# Designing a helical minibinder against a Novosphingobium TetR family regulator

A methionine on one of the target's helices sat near the middle of this site, with hydrophobic neighbors beside it and charged residues farther out. The target was a TetR family transcriptional regulator from an unclassified Novosphingobium, and the 87-residue binder met it with two helices.

Target sequence: MAAKRSNSDNAGTKKAILDATEKIMCDEGYAAVSSRRVAEVAGLKSQLVHYHFGTMDNLFLALFRRAEEDFLARQVKSLTSTTPLRSLWEQSLKQSDTRLTIEFIALSIHSEAIGNELARANERTRKIHTMVAAGALDRAGTAAEAPPPEVLAFLIAAVSRTLVTEEALGATDVHPAVYAFVDAMLSRLEGDIGKHAPSLD

Starting binder: SKKEEELKELEEKEEKLLKELEKARKKAEELFRKMMRRELKGKGGEEREKIIKKYERYIRVARRVAKQAKEIIQEYYKERMEEVRAQ

Backbone model:
């Protein structure tokens, strides 16, 4: 009965399980994830979840690794745009990225492995944001009166996270003013480039 | 082996991402050069020199960011491969 699967069949099945797990985490929260629920969403037999990942902890770690790789790839695309700081700001406003991150933070209470990986990923993201901020300040020629690059990067990340979480709560009264403030700041740092960037097909 | 297959997959992912980084760097530099040509139209003397120096700075920053990003990517995959080997 149990026929051997090729490597490509196994990879496709693992992807389907991870896709289902991610959907459940983002839509319902990590506590709703079970081998039965994942199999149901993926259209697979529940024993395949255990066969491919063993434990629920291993499944969550595999999903984290995939999310980490995907996030890094999107950051690479943003890093060398003509307006990389604005690109990172816009990326940071994506609710699905923030929702999944919140779920992994909650999960880290129950998993030292996830907690350690989150800490390392946070450090990497801070380094990336700081180097982009340093580049924007260098290009703009305003370093004497600007905050240090690491502070600018921290503030942009903090503001974007707060906006996304408050939007989920419906607490958005001040958000237009915050968006206007950040947009004005980004325009001072990168605005000449953004306004004159040619359209490419 | 299972470890060897996983290590090979990580190496392929790293190579693909580094190629995308280089492609993005080249595209950013191309965009800056197009912007420079547009801004230089009808300009001469000191104004022309200021525009050229501005875009040379923009390109230099893009190269520096790409170099730093390469190092971050390589460190990430080095750490991932060390974790696999330690299992």
């Amino acid at each position: 009965m149990a026929a051997k699967r090729s490597n490509s069949d196994n990879a496709g099945t693992k992807k389907a399980i991870l896709d289902a797990t991610e959907k459940i985490m983002c839509d319902e929260g990590y506590a709703a994830v079970s081998s039965r629920r994942v199999a149901e969403v993926a259209g697979l037999k529940s024993q395949l979840v255990h066969y491919h990942f063993g434990t629920m902890d291993n499944l969550f770690l595999a999903l984290f690794r995939r999310a980490e790789e995907d996030f890094l790839a999107r950051q690479v695309k943003s890093l060398t745009s003509t307006t990389p700081l604005r690109s990172l700001w816009e990326q940071s406003l994506k609710q699905s990225d923030t929702r999944l991150t919140i779920e992994f933070i909650a999960l880290s209470i129950h998993s030292e492995a996830i907690g350690n990986e989150l800490a390392r990923a946070n450090e990497r993201t801070r380094k990336i944001h700081t180097m982009v901020a340093a580049g924007a300040l260098d290009r703009a020629g305003t370093a004497a009166e600007a905050p240090p690059p690491e502070v600018l990067a921290f503030l942009i990340a903090a503001v974007s996270r707060t906006l996304v979480t408050e939007e989920a709560l419906g607490a958005t009264d001040v958000h237009p003013a915050v968006y206007a403030f950040v947009d004005a700041m980004l325009s001072r740092l990168e605005g000449d480039i953004g306004k004159h960037a040619p359209s490419l097909d | 082996s299972k470890k060897e297959e996983e290590l090979k997959e990580l190496e392929e992912k790293e190579e693909k991402l580094l190629k995308e980084l280089e492609k993005a760097r080249k595209k950013a530099e191309e965009l800056f050069r197009k912007m420079m040509r547009r801004e230089l139209k009808g300009k001469g003397g000191e104004e022309r020199e200021k525009i050229i120096k501005k875009y040379e700075r923009y390109i230099r920053v893009a190269r520096r960011v790409a170099k730093q990003a390469k190092e971050i990517i390589q460190e990430y995959y080095k750490e991932r491969m060390e974790e696999v080997r330690a299992q």

All structures and outcomes here came from computational prediction, and none was tested experimentally. Each step made substitutions in the best binder so far, called the template, and was compared with it.

## The middle of helix 2

Step 1 was Q68S, at a glutamine that rested against target M131. There was reason to expect binding to be neither stronger nor weaker. Serine still reached M131, suggesting that the long amide side chain was dispensable. The starting design remained the template.

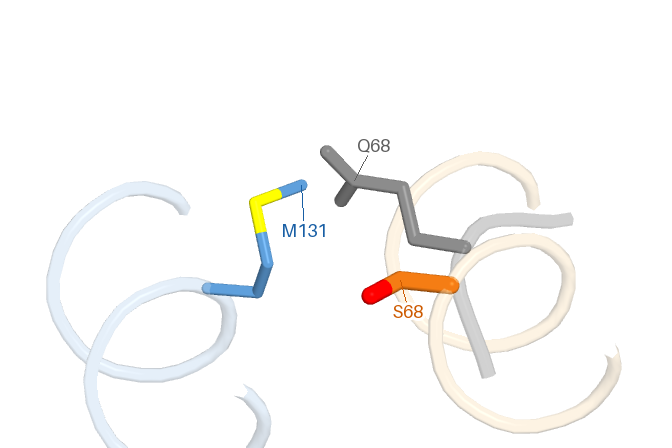
Q68S beside target M131, with the old side chain gray, the new one orange and target residues blue. The close-ups each come from a single predicted structure, whose polar contacts are dashed; a bond that most other predictions lack is treated as absent in the text.

Step 2, V65F, replaced a valine that touched target L79. For this variant, predicted affinity improved. The ring kept L79 and added target P84, M131, V132 and G135, probably filling hydrophobic space that valine had left open. F65 entered the template.

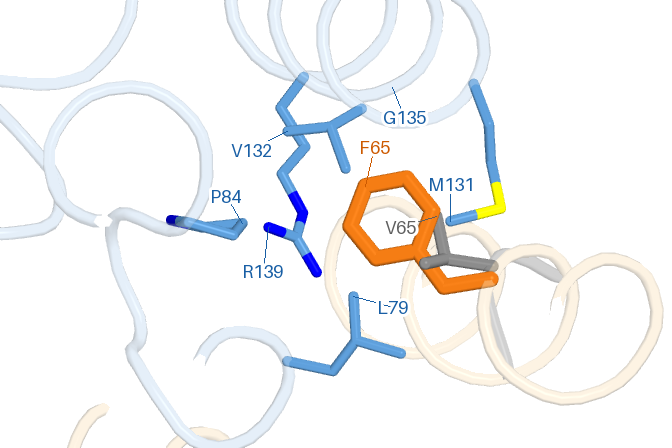
V65F with target L79, P84, M131, V132 and G135.

## Along helix 1

Step 3 was E5R, at a glutamate that only grazed target N7. With it applied, modelled binding stayed flat. Arginine found no lasting partner, so charge seemed to matter little here. It was not kept.

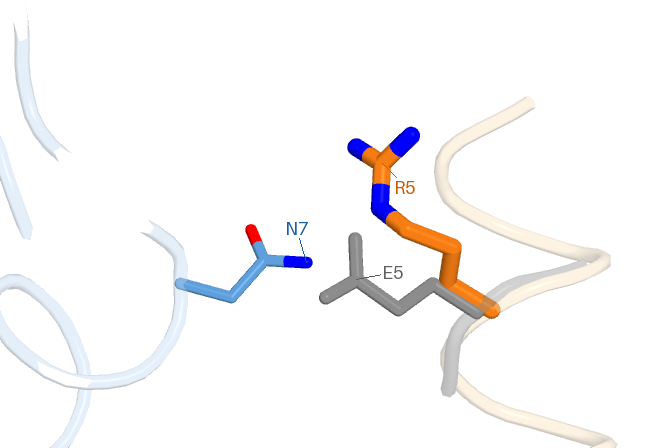
E5R near target N7.

Step 4 combined E20D/L31K/F32Y/M81R. Binder E20 had brushed target V76, L31 had lain against target T82, P198 and L200, F32 had met target T82, R139 and I193, and M81 had no stable contact. There was reason to expect stronger binding, and all four were carried forward.

The new K31 hydrogen-bonded to the backbone of target T80 and kept P198, while Y32 only skimmed target S81, T82 and R139. Binder D20 and R81 were as peripheral as their predecessors. Lysine can donate a bond to an exposed carbonyl, but this step could not assign credit to any one substitution.

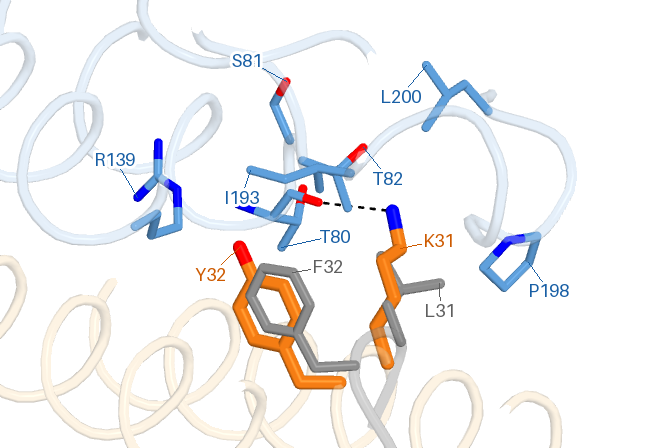
L31K/F32Y with target T80, S81, T82, R139, I193, P198 and L200.

## Around target M131 and E69

Step 5, Q68T, returned to the glutamine lying on target M131. Predicted affinity held steady. Threonine preserved the contact, as serine had, again suggesting a tolerant position. The template kept Q68.

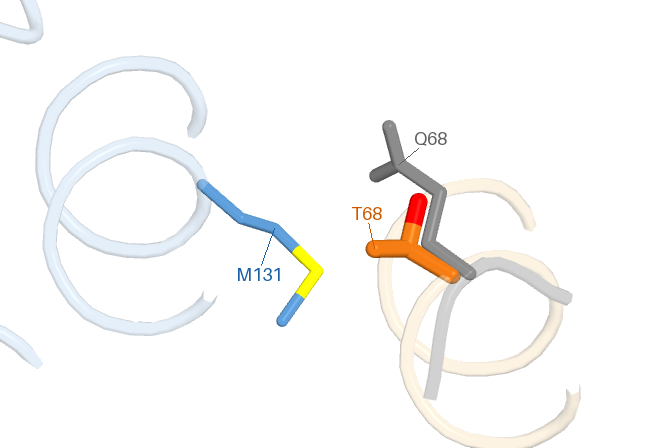
Q68T beside target M131.

Step 6 was K13H, at a lysine that formed a salt bridge with target E69. With histidine there, computed binding was about the same. It lay against E69 and hydrogen-bonded to it, so one polar interaction apparently stood in for another. K13 stayed.

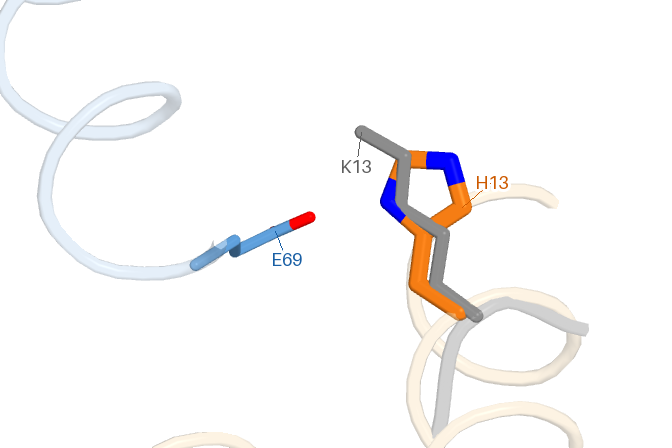
K13H beside target E69.

## Facing the target's loops

Step 7, E39D, shortened a glutamate that leaned on target H196. There was reason to expect no real change in binding. Aspartate lost the contact, which had presumably contributed little, and was not adopted.

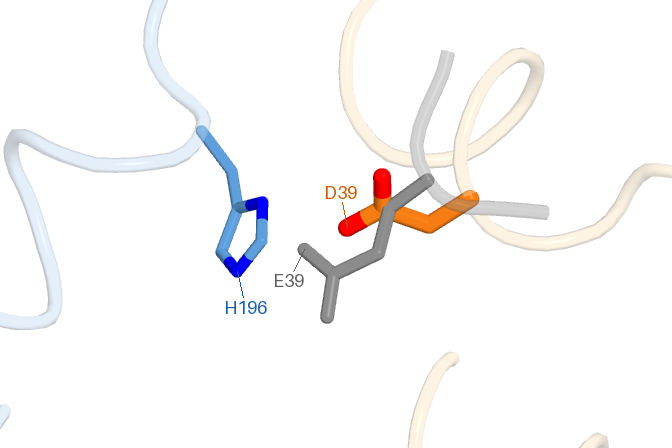
E39D near target H196.

Step 8, K31L, reverted the lysine that bonded to the target's T80 backbone and touched P198. Predicted affinity held level. Leucine traded the hydrogen bond for nonpolar contact with target T82 and L200, and kept P198. The two arrangements seemed comparable, so lysine alone was unlikely to explain step 4. The template retained K31.

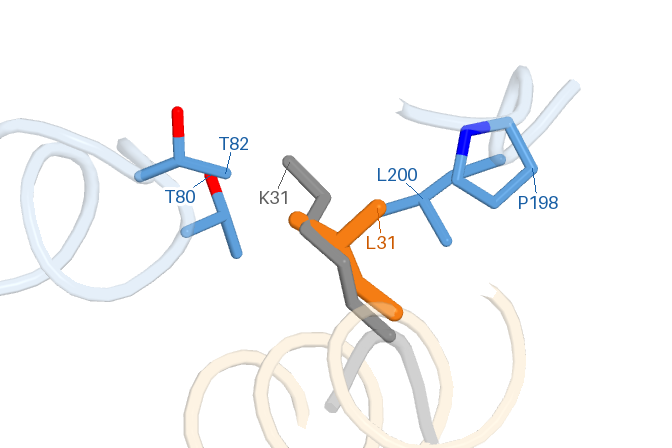
K31L with target T80, T82, P198 and L200.

Step 9 was K27N, at a lysine lying against target T80. With this substitution, modelled binding went down. Asparagine hardly reached T80, binder A28 lost target L79, and binder Y58 lost target I193. Lysine's long aliphatic stem may have helped seat the helix, and it was retained.

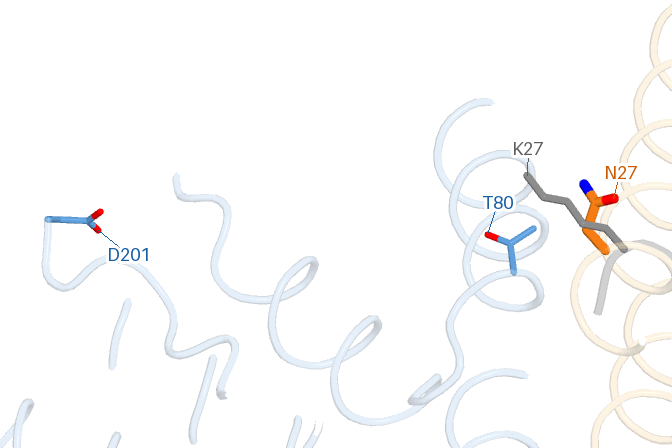
K27N with target T80 and D201.

Step 10 combined L21R/A28W/R38Y/R80H. Binder L21, A28 and R38 had contacted target V76, L79 and P198 respectively, while R80 lay against the like-charged target R65. There was reason to expect much weaker binding, and the set was discarded.

Binder R21 left V76 and only grazed target T80, Y38 had no settled contact, and H80 stayed on R65. W28 spread over target T80, S81 and T82 and bonded to the T80 backbone, while binder K27 and K31 lost their hold on that residue. Adding charge beside a hydrophobic patch or crowding the loop could have been responsible, but neither was tested alone.

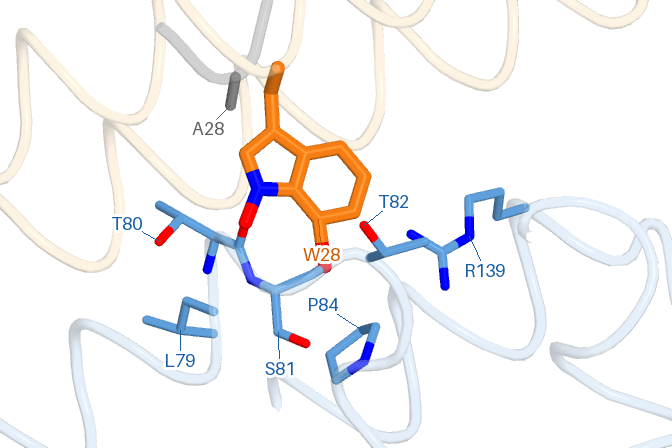
A28W with target L79, T80, S81, T82, P84 and R139.

## The patch around target V76 and L79

Step 11, L21Y, replaced the leucine on target V76. For this variant, predicted affinity was essentially unchanged. Tyrosine covered target Q75, V76 and L79 and hydrogen-bonded to the backbone of L72 and V76. Binder L17 lost V76 and A28 lost L79, however, which may have offset the gains. L21 stayed.

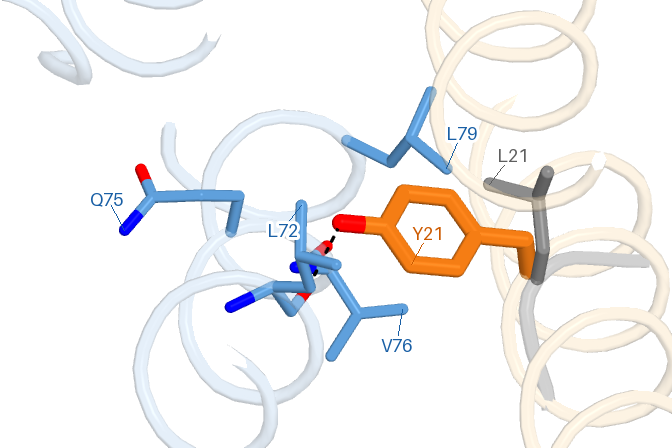
L21Y with target L72, Q75, V76 and L79.

Step 12 was L17M, at a leucine nestled against target A73 and V76. With methionine there, computed binding fell. It kept both contacts and added target L72, although binder A28 lost target L79 and R57 lost its bond to the target's D138 backbone. The local contacts did not explain the decline, though methionine's flexibility may have carried a cost. L17 was kept.

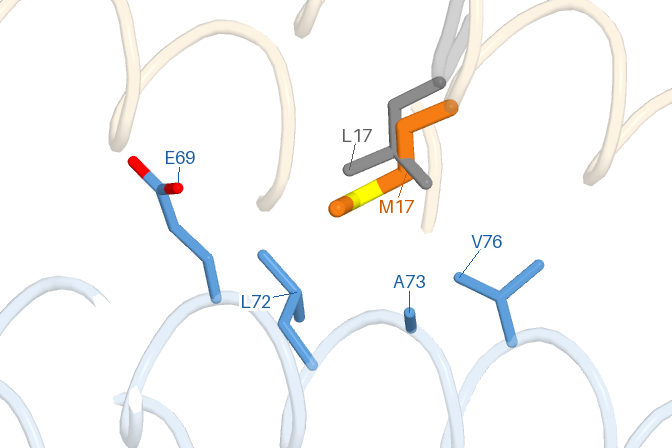
L17M with target E69, L72, A73 and V76.

Step 13 combined R25I/R38Y/A66R/Q68M. Binder R25 and A66 had been at the fringe of target L79, R38 had touched target P198, and Q68 had touched target M131. There was reason to expect binding much like the template's.

Binder I25 settled on L79, Y38 moved to target H196, R66 had no persistent partner, and M68 stayed on M131. Gains and losses may have cancelled, and none of the four was kept. Since R38Y was tolerated here, it was unlikely to be the sole cause of step 10's predicted drop.

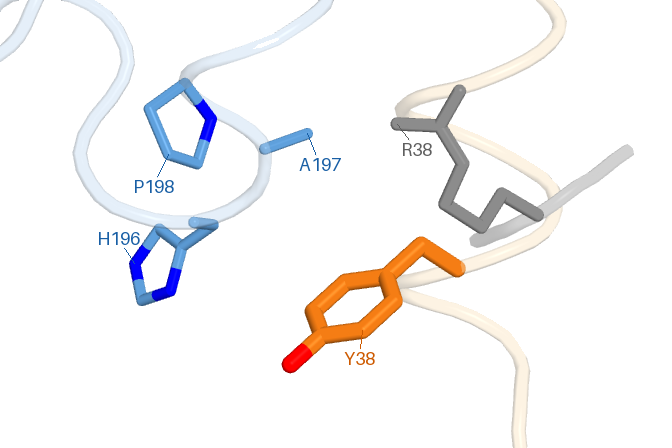
R38Y with target H196, A197 and P198.

Step 14, A69L, enlarged an alanine that scarcely reached target M131. Predicted affinity rose. Leucine contacted target Q75, V76 and I128, probably filling a gap between two target helices with nonpolar surface. L69 joined the template.

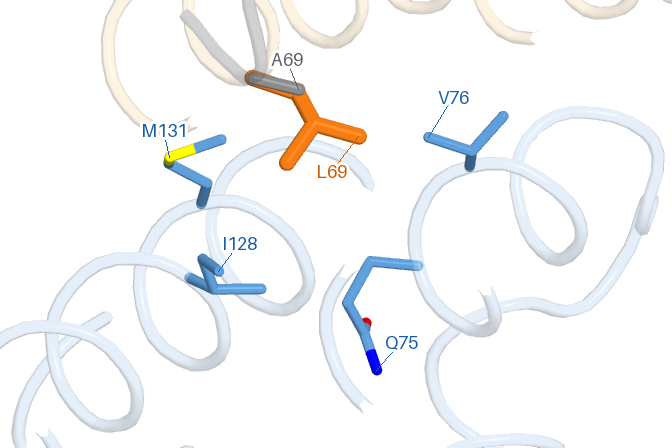
A69L with target Q75, V76, I128 and M131.

## From target M131 to R139

Step 15 combined A24I/R57N/V61I/R80E. Binder A24 had touched target V76 and L79, and R57 had hydrogen-bonded to the backbone of target D138 and R139. Binder V61 had covered target G135, D138 and R139, while R80 sat against target R65. With all four applied, modelled binding stayed flat.

Both isoleucines kept the earlier contacts, while N57 gave up the backbone bonds. E80 formed a salt bridge with R65, but binder E83 lost its own, and E80 lay near the like-charged target E117. These trades may have balanced out, and the template was unchanged.

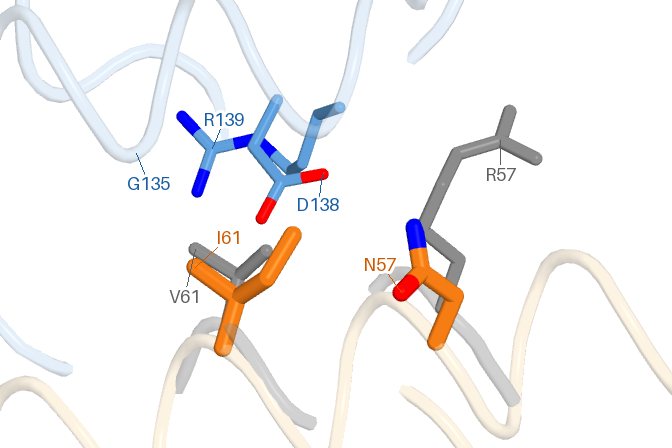
V61I/R57N with target G135, D138 and R139.

Step 16, F65V, reverted the ring that lay on target L79, M131 and V132. There was reason to expect binding to be neither stronger nor weaker. Valine held L79 and M131, and binder L69 now reached M131 too. The ring had helped in step 2, before L69 arrived, so the two may have partly overlapped in function. F65 stayed.

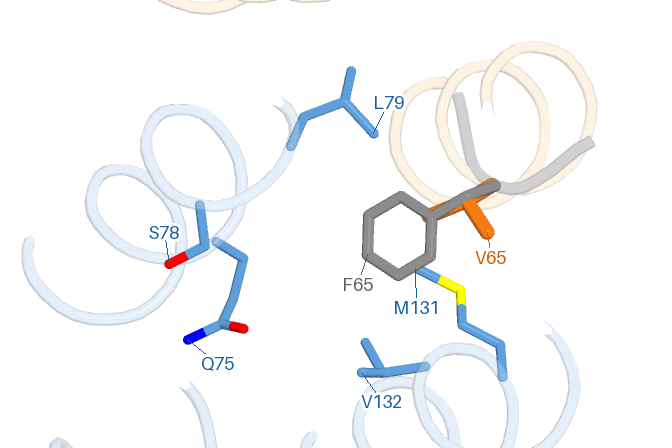
F65V with target Q75, S78, L79, M131 and V132.

Step 17 was Y58M, at a tyrosine resting on target R139 and I193. Predicted affinity held steady. Methionine kept both contacts, suggesting that nonpolar bulk sufficed without a ring. Y58 was retained.

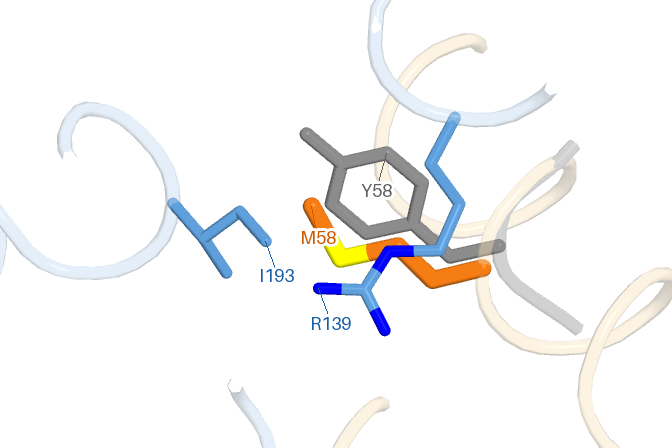
Y58M with target R139 and I193.

Step 18, Y32F, reverted a tyrosine in light contact with target S81, T82 and R139. With the hydroxyl removed, computed binding hardly moved. Phenylalanine lay against R139, and the template kept Y32. Neither tested reversion from step 4 erased its predicted gain, so the source remained unresolved.

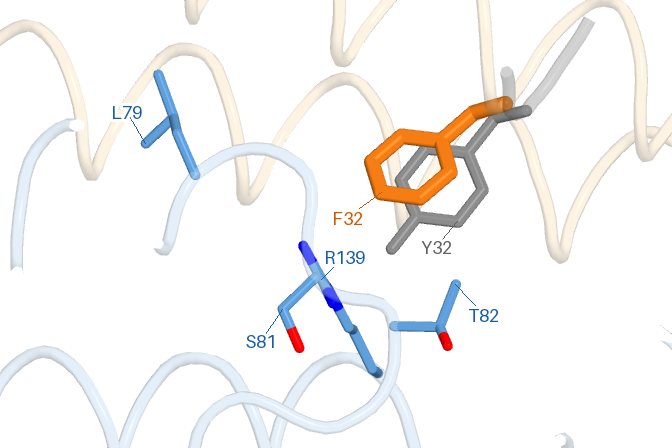
Y32F with target L79, S81, T82 and R139.

## What this target wanted from a binder

The best design was the template from step 14, carrying E20D/L31K/F32Y/V65F/A69L/M81R. It was predicted to bind far better than the start, with a confidently modelled interface.

Final binder: SKKEEELKELEEKEEKLLKDLEKARKKAEEKYRKMMRRELKGKGGEEREKIIKKYERYIRVARRFAKQLKEIIQEYYKERREEVRAQ

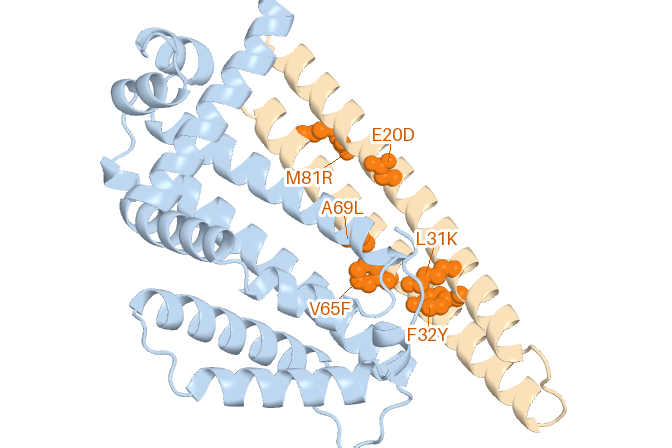
The final complex, with the target pale blue, the binder pale orange and side chains that differ from the start as orange spheres.

The predictions favored hydrophobic coverage of target V76, L79, I128, M131 and V132. Binder F65 and L69 supplied it, though valine sufficed at 65 once L69 was present. Leucine was preferred to methionine at binder position 17, while 21 accepted leucine or tyrosine, and 58 tyrosine or methionine. Binder I72 and Y76 extended the interface toward target R124 but were never varied.

Around that core, the models paired binder K13 with target E69, R64 with target D138, E79 with target R124, and E83 with target R65 and R120. Of these, only K13 was tested, and histidine served about as well. Binder positions 5, 31, 32, 39 and 68 tolerated the alternatives tried.

The predictions argued against shortening binder K27 to asparagine and, most strongly, against the set containing arginine at 21 and tryptophan at 28. They favored filling the central hydrophobic gap over simply adding contacts along helix 1.